Side-Chain Chemistry on the Surface of a G/U Mismatch-Specific DNA Glycosylase

The target was a G/U mismatch-specific DNA glycosylase, an enzyme that removes uracil mispaired with guanine in DNA. The site considered here poses a mixed chemical problem. Basic side chains (R5, R46, K96, R133, K143) lie among nonpolar and aromatic ones (L8, W36, P47, P53, L56, P64, L164), with acidic D66 and D98 nearby. A binder must therefore pair charges without burying them badly, and cover greasy patches without losing solubility. Every structure and every binding effect described below was computed; none was measured.

The target sequence was: MSFTRAELESFRDAEVADLIGPGCRLLFVGINPGLWTAATGAHFARPGNRFYPALLAAGIIERPIDPTAGMSDADREHLIERGVGITNLAPRATAKADELTGEELAVGAERLRTVVRDTTPRVVAVAGITAYRTAFGERAAKKGKQPRDLEGAELWLVPNPSGLNAHETVATLAASYREAAIEAGIVSG

The binder was a 65-residue minibinder, with a loop at each end of the chain's first helix and a second helix after that. It was rich in acidic residues. Its starting sequence was: EYEYSAEDKLYLAAMEAFRAQREAESGGRGFKPFYELDEDEFEEAEDEFEDWMMENYEEFEEQNQ

In silico complex, binder last:
């Protein structure tokens, strides 16, 4: 399914609901929804995004999920049954990340603490080093497990799954996501 | 093995074209090939891709009919 330029722009500032169910063990945190995600209601929905291919290659999900036309109830239920949740630091959709204010990112870090307290995942995996550094004030943070917990959950930085990320492949993303998933108890080490 | 949809393939091709354009312009002011970008620089390039894709989407869609 494709959208016209005007259709995508019409979703600017729309808010996208989290995908979190009972028994969440691994909570992925994006920066904020893009316009494609807002248009479909599915997280990481821009075509070419490697999030769901990486989840499959990591063994986190057991069959392909294609979000580009929106997420089916069966796919959403599969993620929940596997213990996977998805949220964002800010819920507001933009075309570019720099449209978010520093205030929105700071508020987002506090909102994430509330989400983690309410859902009690074992691992929180933030997919975006720059957003993490800004939201948490941790300018030297590196990928991997962080030295501090977030509301009792292990805190991890994992690579951005964008198809533009030249530093990663589906295989290297999957390896990083699998490390976090092992700690969350979703896949065996 | 993950199976890409037609729309995924379109976007991956557009991303390759954008990366190739940026590499061809490298050595000018401020441009680096994608493989040389750090994580912060990558996020900026992603924003630039969105603008580029908005301007070029219809051409890529036509080429893939």
């Amino acid at each position: 399914m494709s959208f016209t330029r005007a259709e995508l722009e019409s979703f600017r500032d729309a808010e996208v609901a989290d995908l979190i169910g009972p028994g969440c063990r691994l909570l992925f945190v994006g920066i904020n929804p893009g316009l494609w995600t807002a248009a479909t209601g599915a997280h990481f929905a821009r075509p070419g995004n490697r999030f769901y291919p990486a989840l499959l290659a990591a063994g986190i999900i057991e069959r392909p999920i294609d979000p580009t036309a929106g997420m089916s109830d069966a796919d959403r239920e599969h993620l929940i049954e596997r213990g996977v949740g998805i949220t964002n630091l800010a819920p507001r959709a933009t075309a570019k990340a720099d449209e978010l204010t520093g205030e929105e990112l700071a508020v987002g870090a506090e909102r994430l603490r509330t989400v983690v307290r309410d859902t009690t995942p074992r691992v929180v995996a933030v997919a975006g080093i720059t957003a993490y550094r800004t939201a948490f004030g941790e300018r030297a943070a590196k990928k991997g497990k962080q030295p501090r917990d977030l509301e009792g959950a292990e805190l991890w930085l994992v690579p951005n799954p964008s198809g533009l990320n030249a530093h990663e492949t589906v295989a290297t993303l999957a390896a990083s996501y699998r490390e976090a998933a092992i700690e969350a108890g979703i896949v065996s080490g | 093995e993950y199976e890409y949809s037609a729309e995924d393939k379109l976007y991956l091709a557009a991303m390759e074209a954008f990366r190739a354009q940026r590499e061809a312009e490298s050595g000018g002011r401020g441009f680096k090939p994608f493989y040389e970008l750090d994580e912060d620089e990558f996020e900026e390039a992603e924003d630039e891709f969105e603008d580029w894709m908005m301007e070029n989407y219809e051409e890529f869609e036509e080429q893939n009919q």

The starting design could not be placed on the target with any confidence, so its contacts were unknown. It served as the first current lead.

The first round combined Y to E at position 2, in the N-terminal loop, with E to L at position 7 in helix 1 and E to I at position 46 in helix 2. The variant's predicted grip on the target was looser than before, and the lead was retained. No reliable placement emerged for the variant either, so contacts could not explain the result.

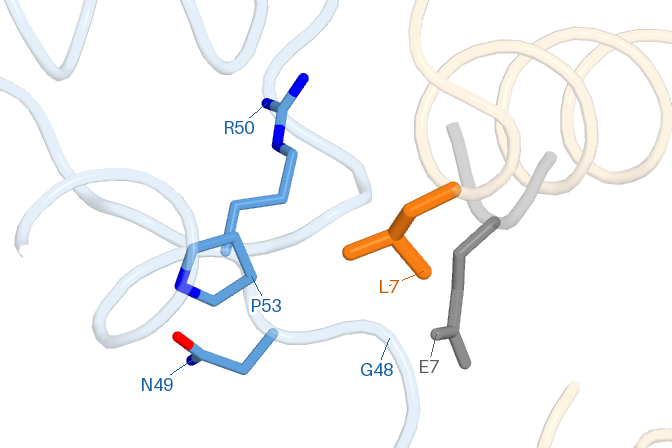
E7L, with the old side chain in gray, the new one in orange and target residues G48, N49, R50 and P53 in blue; the old binder is laid onto the new pose. Only one of the repeated predictions is pictured each time, with dashes for its possible hydrogen bonds; only those that persist from model to model count as bonds in the text.

The second round changed Y to N at position 11 and L to Q at position 12, both in helix 1, and F to T at position 42 in helix 2. The variant was predicted to bind less strongly than the current lead, which stayed in place. Contacts were again unresolved, though all three substitutions exchanged a large, mostly nonpolar side chain for a more polar one, which may have cost packing.

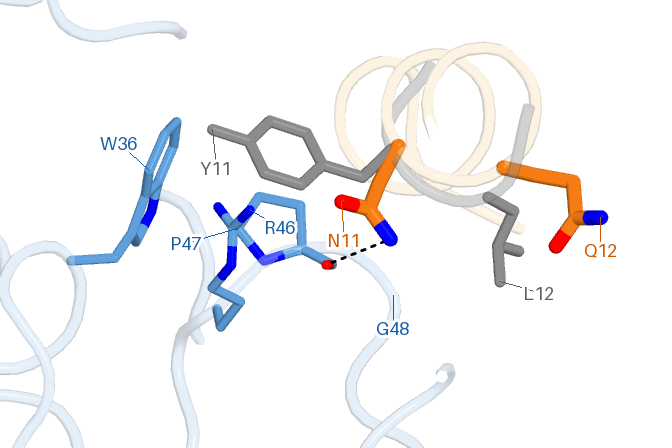
Y11N and L12Q, drawn with target residues W36, R46, P47 and G48.

The third round paired Y to R at position 2 with E to D at position 55 in helix 2. With these introduced, the modelled complex was weaker, and neither was kept. The pose remained uncertain; an added positive charge on a target surface rich in basic residues is one possible reason.

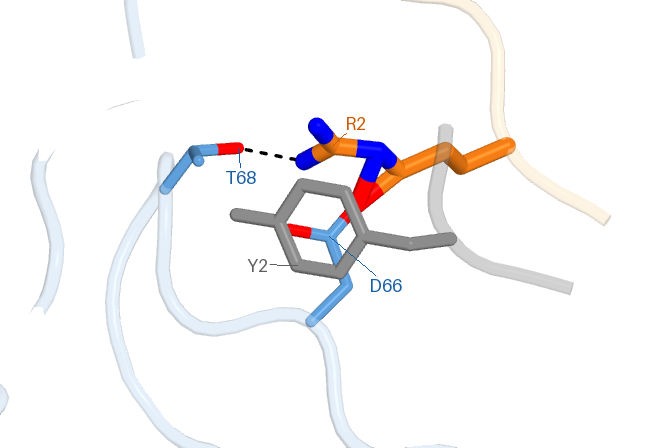
Y2R, drawn with target residues D66 and T68; the old binder is laid onto the new pose.

The fourth round introduced Y to W at position 11 and E to D at position 58, in helix 2. The interface was predicted to be likely better than that of the current lead, and both substitutions were carried forward. The binder now had a confident placement: W11 packed against the target's W36, R46 and P47, while D58 made only slight contact with R5. A broad aromatic ring probably suited the surface around W36 and P47, although the round did not separate the two changes.

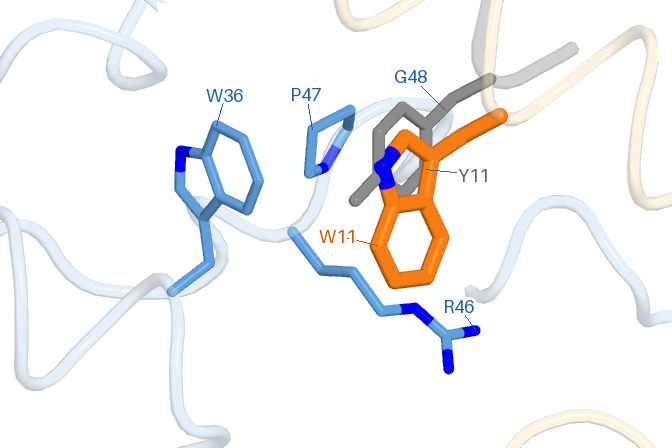
Y11W, drawn with target residues W36, R46, P47 and G48.

The fifth round changed three acids: E to F at position 7, E to D at position 46 and D to F at position 51. E7 had packed on M1 and P47; E46 had formed a salt bridge with R46, hydrogen-bonded to S162 and packed on L164; D51 had formed a salt bridge with K96. The variant's predicted grip was looser than before, and the lead stood. F7 gained contacts with S2 and W36, and D46 kept its partners, but F51 turned to R5, E9 and A95. The lost charge pair with K96 may have outweighed the added nonpolar contact.

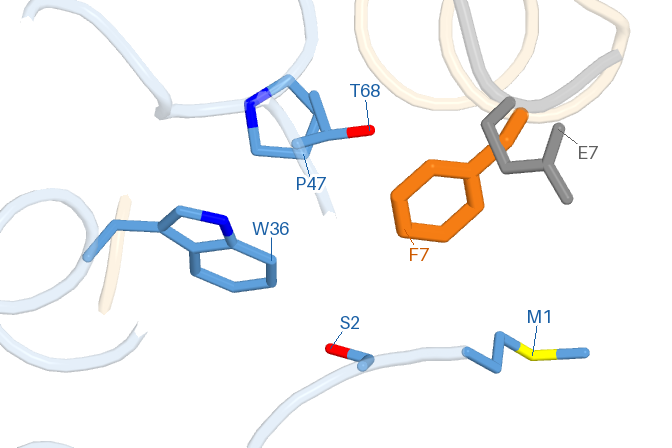
E7F, drawn with target residues M1, S2, W36, P47 and T68; the old binder is laid onto the new pose.

The sixth round combined R to H at position 19 in helix 1, Y to H at position 35 in the loop between the helices, and F to W at position 49 in helix 2. R19 had touched G163 and L164 lightly, Y35 had done the same with A166 and H167, and F49 had packed on L164. The variant was predicted to bind far less strongly than the current lead, and was dropped. Its confident placement disappeared. F49 had the most contact to lose, and the larger tryptophan may have fitted poorly, but the round did not isolate it.

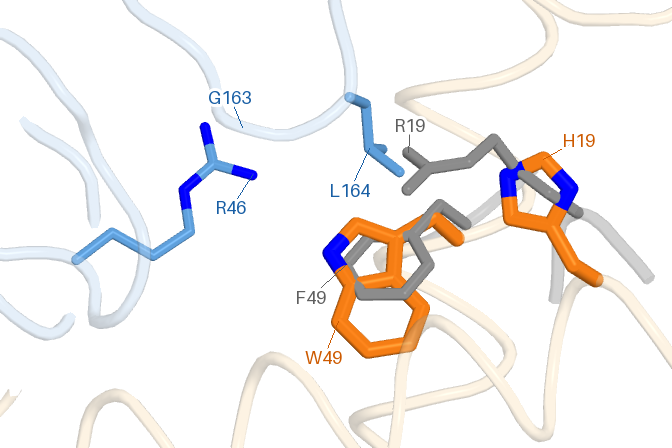
F49W and R19H, drawn with target residues R46, G163 and L164.

The seventh round placed isoleucine at two loop positions, Y to I at 2 and F to I at 34. Y2 had packed on P53 and P64, and F34 on L164 and A166. The modelled complex became weaker, and the lead was unchanged. I2 reached only P53 and I34 only A166, while E43 lost its contact with A97. Smaller side chains without rings probably covered less of the surface.

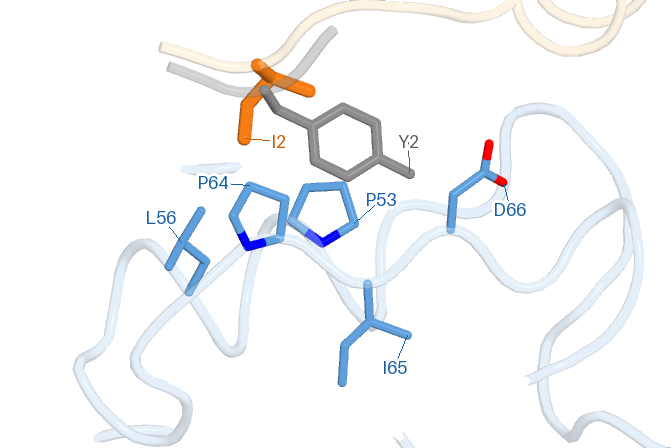
Y2I, drawn with target residues P53, L56, P64, I65 and D66.

The eighth round joined F to L at position 18 in helix 1 with E to Q at positions 43 and 46. F18 had packed on L164, E43 on A97 and T130, and E46 had held R46, S162 and L164 as before. The interface was predicted to be far worse than the lead's, and the substitutions were discarded. No dependable pose survived. Neutralizing E46 opposite R46 is a plausible contributor, though not a proven one.

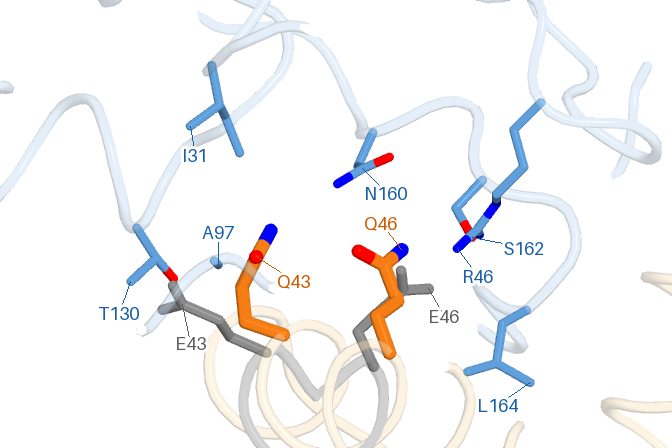
E46Q and E43Q, drawn with target residues I31, R46, A97, T130, N160, S162 and L164; the variant is laid onto the earlier design's pose.

The ninth round again included E to Q at position 46, now with L to V at position 12 and A to E at position 45 in helix 2. L12 had packed on G48, and A45 had only grazed L164. The variant's predicted grip was much looser than before, so the lead remained. Its placement was lost too. The missing charge opposite R46 is again a candidate cause, alongside the smaller side chain at 12 and the new charge near L164.

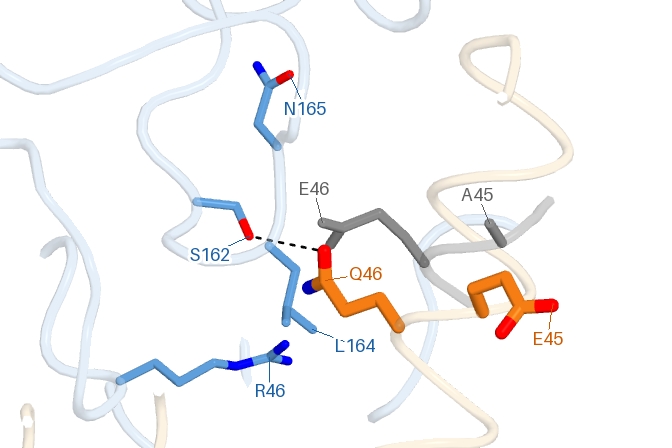
E46Q and A45E, drawn with target residues R46, S162, L164 and N165.

The tenth round made R to K at position 29 in the loop between the helices, and E to D at position 39 and E to K at position 44 in helix 2. Only E39 had touched the target, lightly, at I129, T130 and R133. The variant was predicted to bind more strongly than the current lead, and all three substitutions were carried forward. D39 packed on I129, and its backbone hydrogen-bonded to T130; K29 and K44 made no steady contact. The shorter acid may have allowed a closer approach, but the contacts explain the gain only partly.

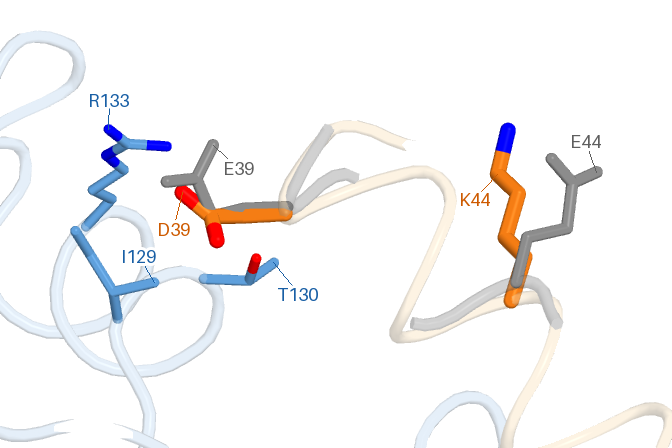
E39D and E44K, drawn with target residues I129, T130 and R133.

The eleventh round changed L to M at position 10 and W to Y at position 11. L10 had no steady contact, whereas W11 packed on W36, R46 and P47. With both introduced, the modelled complex was tighter, and both were kept. Y11 preserved that packing and added a hydrogen bond to W36. Elsewhere, S5 gained a hydrogen bond to T68, and E50 packed on A95. Tyrosine's hydroxyl, which allows polar contact as well as packing, may have helped; M10 still touched nothing steadily.

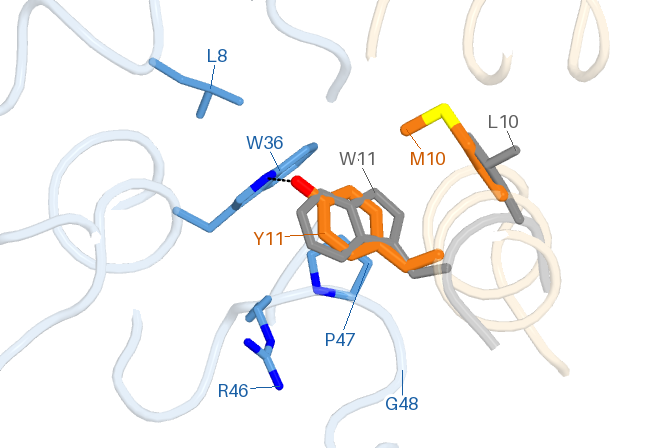
W11Y and L10M, drawn with target residues L8, W36, R46, P47 and G48.

The twelfth round paired E to D at position 43 with D to N at position 47 in helix 2. E43 had packed on T130. D47 had packed on K96 and A97 and hydrogen-bonded to the backbone of A97 and D98, with its charge uncomfortably near that of D98. The interface was predicted to be about equal to the lead's, so the lead was kept. D43 added a hydrogen bond to T130, and N47 bonded to the D98 side chain. Removing the charge may have eased repulsion from D98 while weakening attraction to K96.

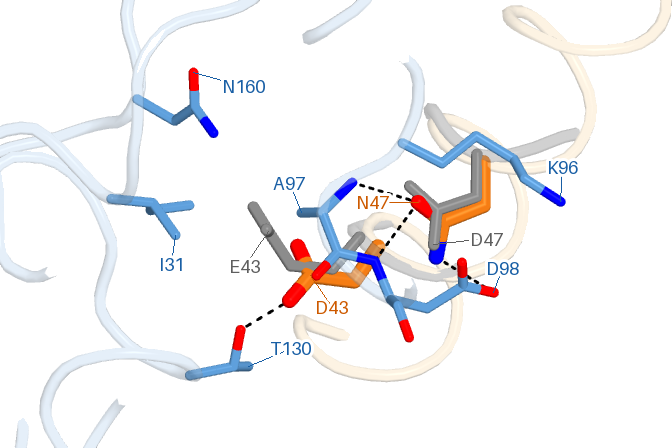
D47N and E43D, drawn with target residues I31, K96, A97, D98, T130 and N160.

The thirteenth round kept D to N at position 47 but joined it with Y to N at position 11, where the tyrosine had packed on W36, R46 and P47 and hydrogen-bonded to W36. The variant's predicted grip was looser than before, and neither change was adopted. N11 hydrogen-bonded to R46 and packed only on P47; E46 also lost its salt bridge with R46. N47 had made little difference in the previous round, which points towards the lost aromatic ring without proving it.

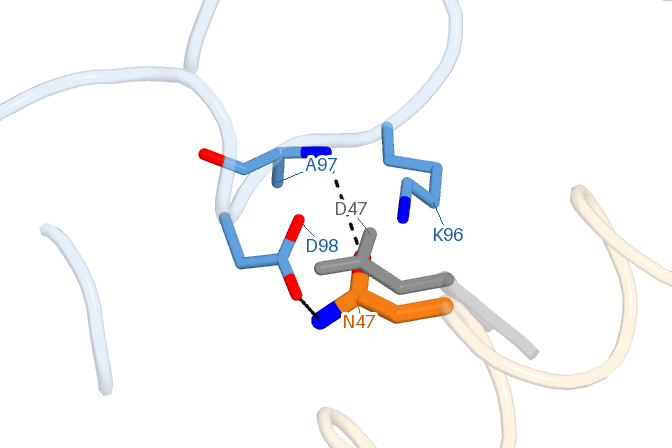
D47N, drawn with target residues K96, A97 and D98.

The fourteenth round combined E to K at position 1, D to Q at position 8 in helix 1 and Y to W at position 11. E1 had brushed P64; D8 had hydrogen-bonded to the backbone of G48, despite sitting near the like charge of D66; Y11 had its contacts as before. The variant was predicted to bind less strongly than the lead, which was retained. W11 kept the packing but lost the hydrogen bond to W36, and Q8 exchanged its bond to G48 for packing on P47 and T68. Fewer polar contacts may account for the loss.

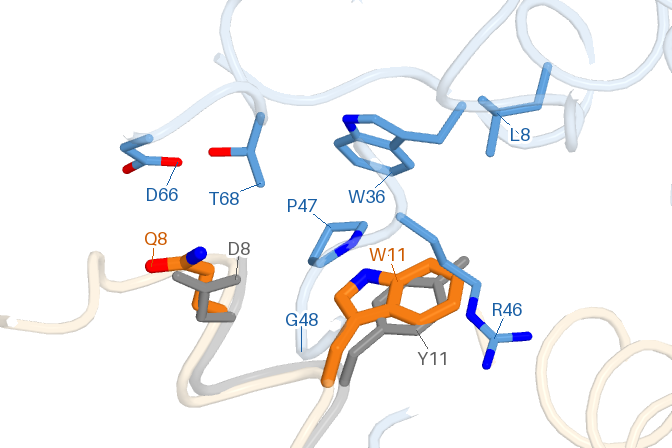
Y11W and D8Q, drawn with target residues L8, W36, R46, P47, G48, D66 and T68.

The fifteenth round introduced E to P at position 3 in the N-terminal loop, L to F at position 12 and F to M at position 42. E3 had no steady contact, L12 packed on G48, and F42 packed on N160, L164 and N165. The modelled complex was tighter, and all three were carried forward. P3 packed on P64, F12 stayed on G48, and M42 kept L164 and N165. Y2 also reached Y52 and L56, and Y4 reached P53, although D39 lost a salt bridge with K143. Greater nonpolar coverage by the loop probably contributed.

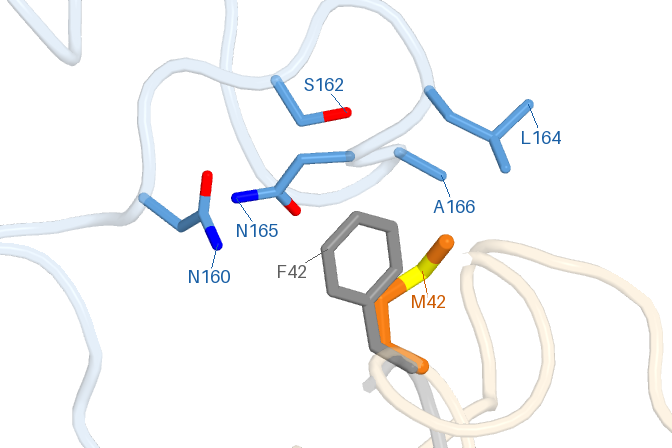
F42M, drawn with target residues N160, S162, L164, N165 and A166.

The sixteenth round made F to Y at positions 12 and 49 and D to N at position 47. F12 had packed on G48, F49 on R46 and L164, and D47 had its earlier contacts. The interface was predicted to be far worse than the lead's, and none was adopted. Y12 gained a hydrogen bond to the backbone of G48, but Y49 lost R46, S5 lost its bond to T68, and E7 lost W36 and T68. An added hydroxyl beside L164 may have been unfavorable, though the contacts do not fully explain so large a drop.

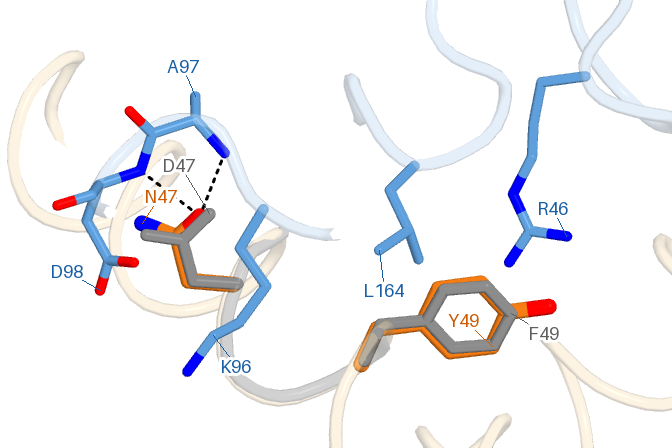
D47N and F49Y, drawn with target residues R46, K96, A97, D98 and L164.

The overall best design was therefore the lead from the fifteenth round, predicted to bind far more strongly than the starting design and placed with confidence. Its sequence was: EYPYSAEDKMYFAAMEAFRAQREAESGGKGFKPFYELDDDEMEKAEDEFEDWMMENYDEFEEQNQ

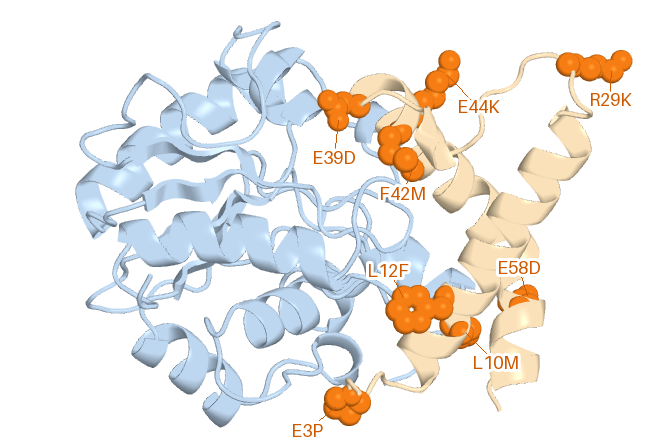
The whole final complex, with the target in pale blue, the binder in pale orange and the side chains that differ from the start shown as orange spheres.

Taken together, the predictions favored a binder that matched the site's mixed character. At position 11 they favored an aromatic side chain over asparagine: tyrosine and tryptophan both packed on W36, R46 and P47, and tyrosine added a hydrogen bond, though its advantage was never isolated. Position 2 favored tyrosine, which lay against P53 and P64; glutamate, arginine and isoleucine all accompanied losses. Nearby, proline at position 3 came with a gain. Phenylalanine was favored at positions 18 and 49, against L164, and at position 12, against G48, while methionine was accepted at 42.

Acids were favored opposite the basic residues: E46 for R46, D51 for K96, D39 for R133 and D58 for R5. Every replacement tried at 46, whether isoleucine, aspartate or glutamine, accompanied a loss. Position 47 appeared more tolerant, since asparagine there was once neutral. The predictions counseled against neutralizing the acids that face R46 and K96, trimming the aromatic side chains at 2 and 11, or altering F49. Because nearly every round mixed substitutions, these remain leanings rather than rules, and only experiment could show whether the design binds.